On one helix of the target, a tryptophan lies open to a binding partner, with a histidine, a tyrosine and a glutamate close by. This broad aromatic surface with acid at its edge is the most distinctive feature of the site on the DUF4258 domain-containing protein from Lentzea. The sections below follow a 93-residue minibinder against this site through successive substitutions, each made on the best design so far. No laboratory measurements were made: the structures and the effects on binding are all computational predictions, and whether any of these designs truly binds is unknown.

Target sequence: MDHLHRIEYRRRKPSGALDLELVEEVVDHGWYIRKGEEWRRHYTLECAHDFLSRTETKAGTFAVSVWRDGVRVCTVAMEWSPTKG

Starting binder sequence: GPPPKLTDEEIEEIAEKIVEAVEEILGDLVKSPEVKEELAEAAREALKGRSRSFEDRIHVHRVVRAFLVFALGPEALTDAQRKQIDEAIDAIL

Co-folded model of the target and the binder:
Amino acid sequence: MDHLHRIEYRRRKPSGALDLELVEEVVDHGWYIRKGEEWRRHYTLECAHDFLSRTETKAGTFAVSVWRDGVRVCTVAMEWSPTKG
Amino acid sequence: GPPPKLTDEEIEEIAEKIVEAVEEILGDLVKSPEVKEELAEAAREALKGRSRSFEDRIHVHRVVRAFLVFALGPEALTDAQRKQIDEAIDAIL
């Protein structure tokens, strides 16, 4: 069964505010939630690593949220640094 | 039209190649037969319902990397190893 994931990337500003900077939409074929919350956090972080790299996003602190069929099912905090070329 | 979905035979074959590639990249970290079998299962699950398209390859990259971090710990993969894994999967698919 297919589920639509909207992944929202919010940068933390010096003020503490979280500003929506990037959005990705991906399809999940049902296994995202099968292995539990720890799995969901790791998968979300790997999605973020991939997408922030491909979009050439500058270093920063992000809150990354996954919305599954319109319901928020995961939020993780991460530090992002681009890989040196 | 949309690219064809992988067959069960293709999934098994690709999953075996992914395990071999990951073992080459990570060496002793993926030495355990139990970890290799779990990686093969994760790879097969990532491939179900997918094609060789760019979008489906990205999904496979993410699942394989996520499994390795989950099984081996949060510091298991460097950025260079993430890239090596992705490139190996792209060469297989």

The tryptophan is target Trp39, and its neighbors are target His42, Tyr43 and Glu46. In the starting model, helix 3 of the binder lay against them. Binder Ala66, Phe67 and Phe70 packed on Trp39, and binder Val69 packed on His42. Charge pairs surrounded this center: binder Arg62 with target Glu24 and Asp50, binder Arg65 and Arg82 with target Glu46, and binder Glu45 with target Arg34. On helix 4, binder Asp79 hydrogen-bonded to target Thr83, in a loop at the edge of the site.

### Design 1: Lys48Arg + Phe70Asp + Asp79Phe

With Lys48Arg + Phe70Asp + Asp79Phe, predicted binding was much weaker, and none of the three was carried forward. Before the change, Phe70 on helix 3 packed on target Glu38, Trp39 and His42, Asp79 on helix 4 hydrogen-bonded to target Thr83, and loop residue Lys48 lay only at the margin of target His29. The variant could not be placed reliably, so its new contacts are unknown. A likely contributor is Phe70Asp, which puts a charged side chain where an aromatic one met Trp39, but the three substitutions were not separated.

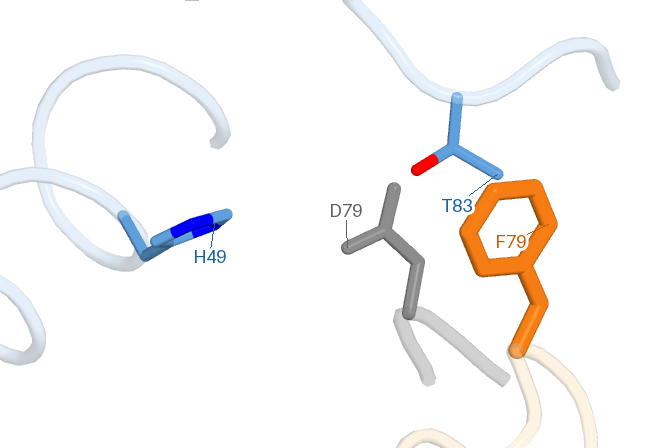
Asp79Phe laid onto the earlier design's pose, near target His49 and Thr83; the old side chain is gray, the new one orange and the target's residues blue. Only one of the repeated predictions is pictured each time, with dashes for its possible hydrogen bonds; the discussion ignores those that don't recur across predictions.

### Design 2: Glu45Asp + Arg65Lys + Phe67Tyr

Glu45Asp + Arg65Lys + Phe67Tyr left predicted affinity essentially unchanged, and the starting binder remained the best design so far. On helix 2, Asp45 kept the salt bridge with target Arg34. On helix 3, Lys65 still packed on target Glu46 but lost the salt bridge and the hydrogen bond to that residue's backbone, while Tyr67 kept only a marginal contact with target Trp39. Binder Arg62 also stopped packing on target Tyr43. The preserved charge at 45 and 65 may have helped to limit the cost, though the set cannot show what each substitution did.

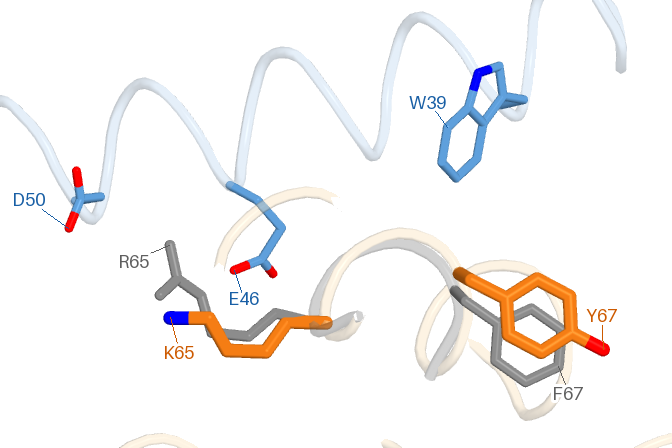
Arg65Lys and Phe67Tyr, with target Trp39, Glu46 and Asp50.

### Design 3: His61Arg + Phe70Trp + Asp79Phe

The combination His61Arg + Phe70Trp + Asp79Phe was predicted to improve binding, and all three substitutions were carried forward. His61, on helix 3, had made no lasting contact with the target; Arg61 formed a salt bridge with target Asp50, although it also lay near the like charge of target Arg54. Trp70 kept the packing on target Trp39 and His42 and exchanged Glu38 for Lys35. Phe79 gave up the hydrogen bond to target Thr83 and packed instead on Thr83, Lys84 and Gly85. Elsewhere, binder Arg50 lost its hydrogen bond to the backbone of target Val27. The added charge pair and larger aromatic surface plausibly outweighed these losses, but the gain belongs to the set.

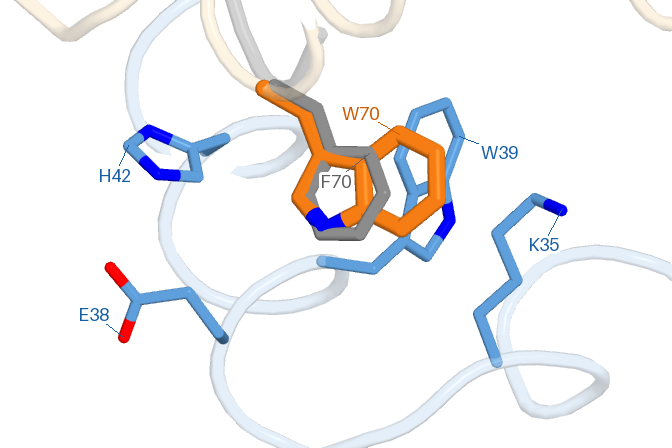
Phe70Trp, with target Lys35, Glu38, Trp39 and His42.

### Design 4: Val69Leu

Val69Leu alone was computed to be strongly unfavorable, so valine stayed. This helix 3 residue packed on target His42, and leucine kept that contact while adding target Glu46. Binder Arg50 regained its hydrogen bond to the backbone of target Val27, binder Ile58 packed on target Asp50, and Arg61 moved away from the like charge of target Arg54. On paper these are mostly gains, so the contacts do not explain the result. The extra bulk may have carried a cost that they do not reveal.

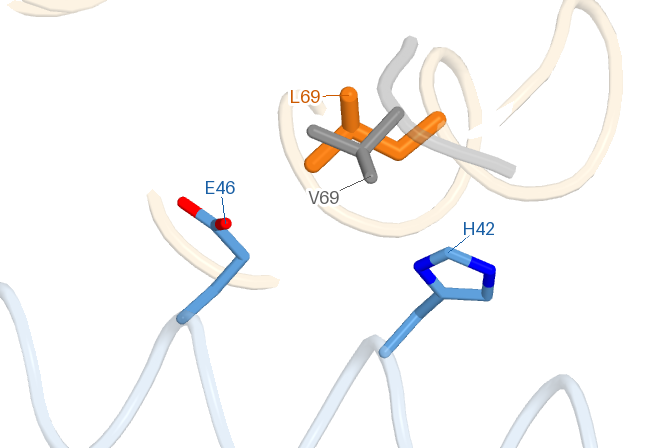
Val69Leu, with target His42 and Glu46.

### Design 5: Ala66His

For Ala66His, predicted affinity decreased by a large margin, and alanine was retained. Ala66 sits in the middle of helix 3, where it packed on target Trp39, Tyr43 and Glu46. No trustworthy placement was obtained with histidine, so its contacts cannot be described. One possible reason is that a larger, polar ring did not suit a position where a small nonpolar side chain had met the aromatic surface.

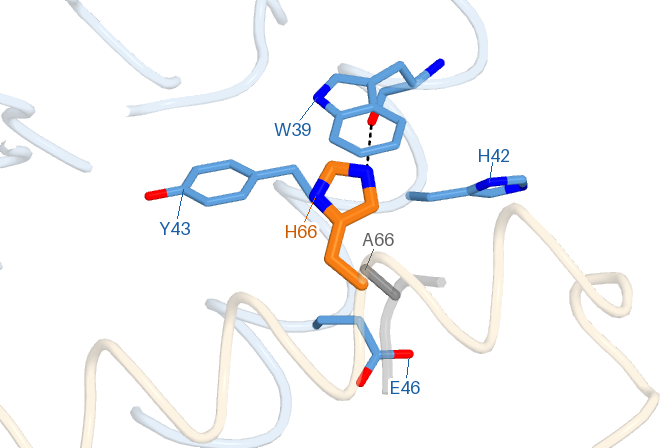
Ala66His, with target Trp39, His42, Tyr43 and Glu46.

### Design 6: Glu45Pro + Val63Ala + Phe79Met

Glu45Pro + Val63Ala + Phe79Met together were predicted to impair binding severely, and none was kept. On helix 2, Pro45 packed on target Trp31 and Arg34 but could no longer form the salt bridge with Arg34. On helix 3, Ala63 held on to target Trp31 and lost Tyr43. On helix 4, Met79 left target Thr83, Lys84 and Gly85 and packed on His49. Each change removed an earlier contact, and the combined loss of charge pairing and nonpolar surface may explain the fall; their separate shares are unknown.

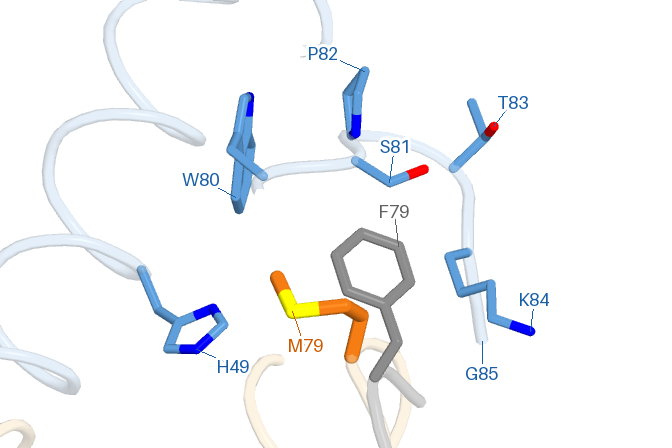
Phe79Met, with target His49, Trp80, Ser81, Pro82, Thr83, Lys84 and Gly85.

### Design 7: Glu45Asp + Ala66Lys + Arg82Pro

Predicted binding was much weaker with Glu45Asp + Ala66Lys + Arg82Pro, and the best design so far was again unchanged. The residues replaced had done different work: Glu45 paired with target Arg34, Ala66 packed on target Trp39, Tyr43 and Glu46, and Arg82, on helix 4, formed a salt bridge with Glu46 while packing on His49. The new interface could not be modelled dependably. Proline does not fit readily within a helix, and it also removed the charge of Arg82, so Arg82Pro is a plausible contributor, though not an isolated one.

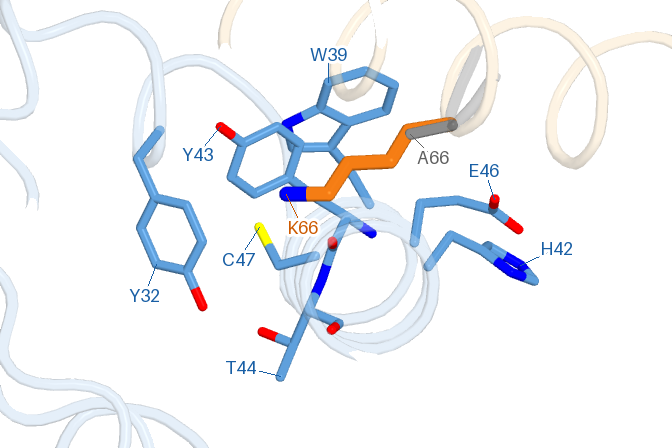
Ala66Lys laid onto the earlier design's pose, near target Tyr32, Trp39, His42, Tyr43, Thr44, Glu46 and Cys47.

### Design 8: Ala66Leu

Ala66Leu was computed to be highly favorable as a single substitution, and it was carried forward. Leu66 kept the packing on target Trp39 and Tyr43, added His42 and gave up Glu46. Other contacts were lost: the hydrogen bond from binder His59 to target Tyr43, the packing of binder Phe67 on Trp39, and that of binder Trp70 on His42. The likely reason for the net gain is that leucine offers the aromatic residues more nonpolar surface than alanine, without the polarity of histidine.

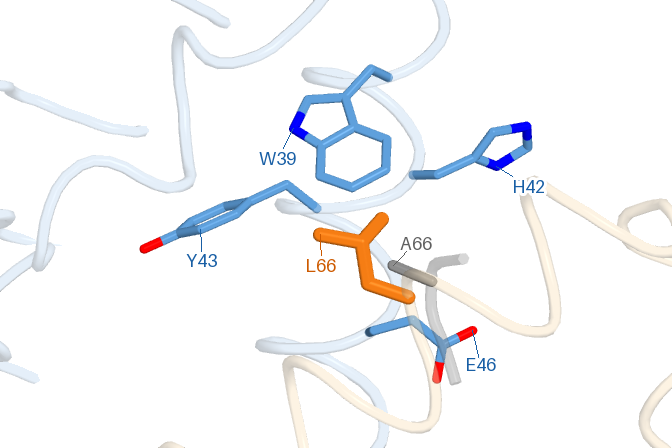
Ala66Leu, with target Trp39, His42, Tyr43 and Glu46.

### Design 9: Gln84Ala

Gln84Ala made next to no difference to predicted binding, and glutamine was kept. Position 84, on helix 4, had no lasting contact with the target before the substitution and none after it. A neutral result is what such a position would be expected to give.

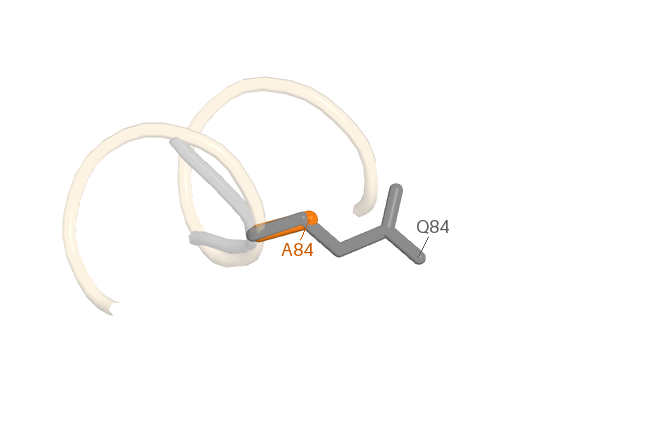
Gln84Ala, with no target residue close enough to be drawn.

### Design 10: Ala46Tyr

With Ala46Tyr, predicted binding was weaker, and alanine remained. Ala46, on helix 2, had only grazed target Trp31, whereas Tyr46 packed on both His29 and Trp31. Binder His59 gained a hydrogen bond to the backbone of target Val27 but no longer packed on Trp31. The larger ring may have taken over space that His59 had used, so the added contact brought no predicted benefit.

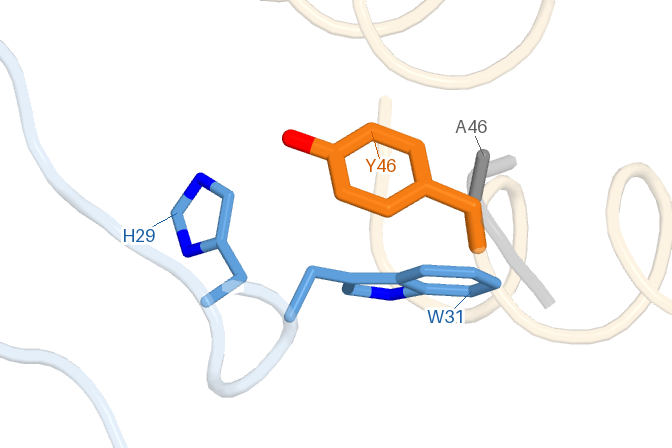
Ala46Tyr, with target His29 and Trp31.

### Design 11: Ala42Arg + Glu45Asp + Arg82Ile

Ala42Arg + Glu45Asp + Arg82Ile was predicted to impair binding by a wide margin, and the set was dropped. On helix 2, Ala42 had lain at the edge of target Trp31, while Glu45 packed on Trp31 and formed a salt bridge with target Arg34. On helix 4, Arg82 paired with target Glu46 and packed on His49. The variant's own contacts could not be established. Isoleucine cannot replace the charge of Arg82, which may have contributed, but the design does not isolate that effect.

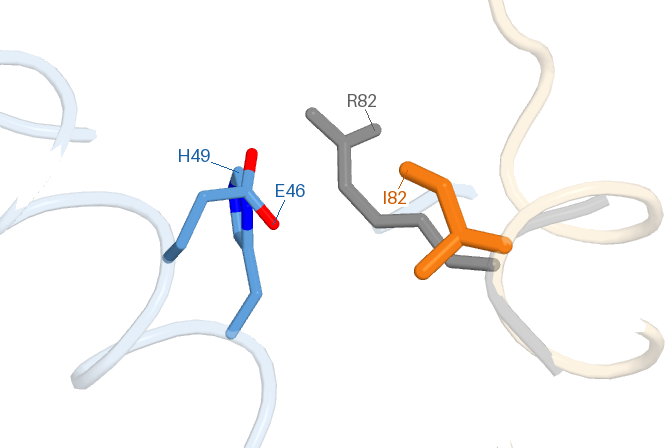
Arg82Ile laid onto the earlier design's pose, near target Glu46 and His49.

### Design 12: Arg62Gln

Arg62Gln, made alone, caused a large drop in predicted affinity, and arginine was retained. From helix 3, Arg62 formed salt bridges with target Glu24 and Asp50 and packed on Cys47 and Asp50, despite the like charge of target Arg54 nearby. Glutamine's contacts remained unresolved. It is polar but uncharged, so the loss of pairing with two acidic residues is a reasonable explanation.

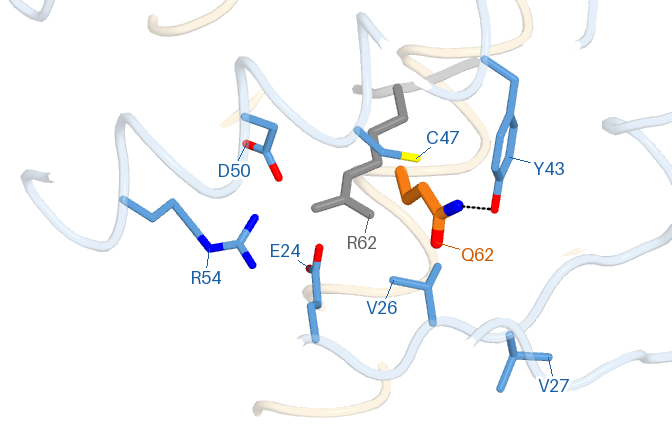
Arg62Gln, with target Glu24, Val26, Val27, Tyr43, Cys47, Asp50 and Arg54.

### Design 13: Arg65Gly

Arg65Gly was computed to be strongly unfavorable, again as a single substitution, and was not kept. Arg65, on helix 3, had packed on target Glu46 and Asp50 and formed a salt bridge with Glu46. Gly65 retained only a slight contact with Glu46, and binder Phe79 lost its packing on target Lys84 and Gly85. Glycine has neither the charge nor the reach of arginine, which probably accounts for much of the loss.

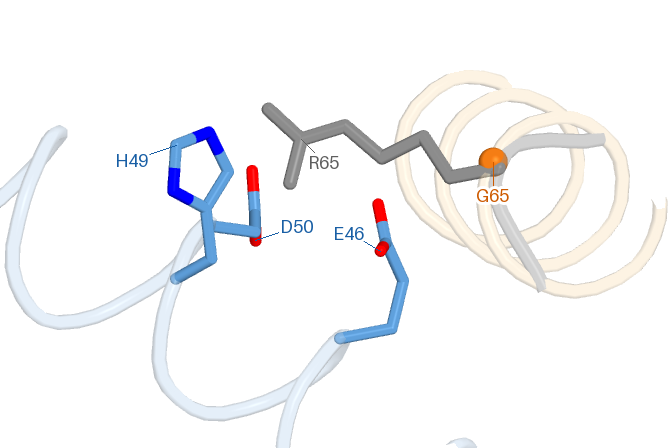
Arg65Gly, with target Glu46, His49 and Asp50.

### Design 14: Ile58Met

After Ile58Met, predicted binding was much weaker, so isoleucine stayed. Ile58, on helix 3, packed on target Arg54; where methionine would settle could not be predicted with confidence. Both side chains are nonpolar and similar in size, and the known contacts do not explain so large an effect.

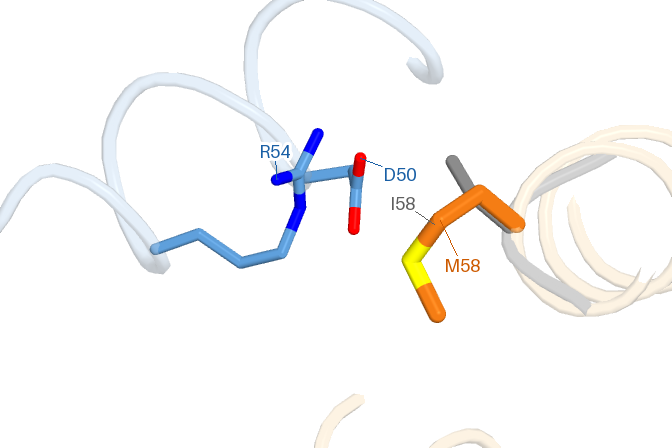
Ile58Met laid onto the earlier design's pose, near target Asp50 and Arg54.

### Design 15: Arg62Glu + Leu66Glu + Asp86Glu

Arg62Glu + Leu66Glu + Asp86Glu was predicted to impair binding severely, and none of the three was carried forward. Arg62 had paired with target Glu24 and Asp50, and Leu66 had packed on target Trp39, His42 and Tyr43. Asp86, on helix 4, already lay near the like charge of Asp50. The new arrangement was too uncertain to describe, but negative charge at 62 would be expected to repel the acids that arginine had paired with. How much each substitution cost remains open.

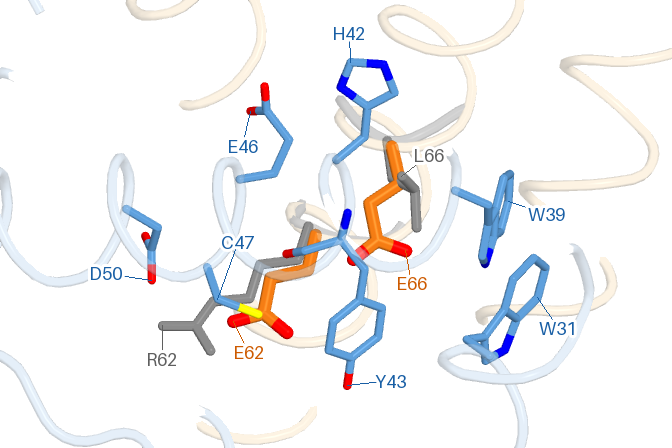
Arg62Glu and Leu66Glu laid onto the earlier design's pose, near target Trp31, Trp39, His42, Tyr43, Glu46, Cys47 and Asp50.

### Design 16: Ile58Glu + Trp70Asp + Phe79Leu

For Ile58Glu + Trp70Asp + Phe79Leu, predicted affinity decreased greatly, and the best design so far was left as it was. Ile58 had packed on target Arg54, Trp70 on Lys35, Glu38 and Trp39, and Phe79 on Pro82, Thr83, Lys84 and Gly85. None of the replacements could be positioned with confidence. Asp70 would remove aromatic surface and bring negative charge toward target Glu38, a plausible but unisolated cause.

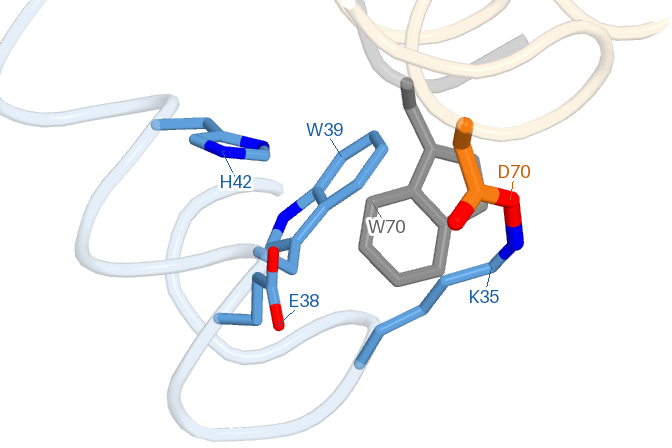
Trp70Asp, with target Lys35, Glu38, Trp39 and His42.

### The final design and what the site favors

The overall best was the design reached with Ala66Leu. It differs from the starting binder by His61Arg + Ala66Leu + Phe70Trp + Asp79Phe, and its predicted binding is much stronger than the start's.

Final binder sequence: GPPPKLTDEEIEEIAEKIVEAVEEILGDLVKSPEVKEELAEAAREALKGRSRSFEDRIHVRRVVRLFLVWALGPEALTFAQRKQIDEAIDAIL

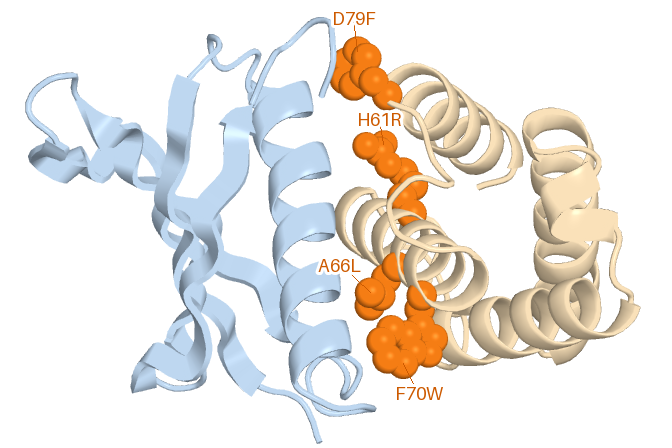
The whole final complex, with the target in pale blue, the binder in pale orange and the side chains that differ from the start as orange spheres.

The predictions favor a nonpolar center on binder helix 3, facing target Trp39, His42 and Tyr43. Position 66 is the clearest case: leucine was preferred to alanine, and histidine was strongly disfavored. Position 70 appears to want a large aromatic side chain, since both sets containing aspartate there did poorly, although neither isolated it. Valine at 69 and isoleucine at 58 are best left alone, because even modest nonpolar replacements were costly.

Around that center, the target's acids call for positive charge. Arginine at 62, facing target Glu24 and Asp50, and arginine at 65, facing Glu46, are the best supported by single substitutions. Lysine at 65 was tolerated within a neutral set. Arginine at 61 and 82 fits the same pattern, with less certainty, as does an acid at 45 opposite target Arg34. At 79, phenylalanine suits the loop from Pro82 to Gly85, but it was only ever tested in combination.

The predictions advise against removing charge at 62 or 65, placing polar or charged groups at 66, and adding bulk at 46. Position 84 seems free to vary. Added contacts alone are a poor guide, as Val69Leu and Ala46Tyr both showed.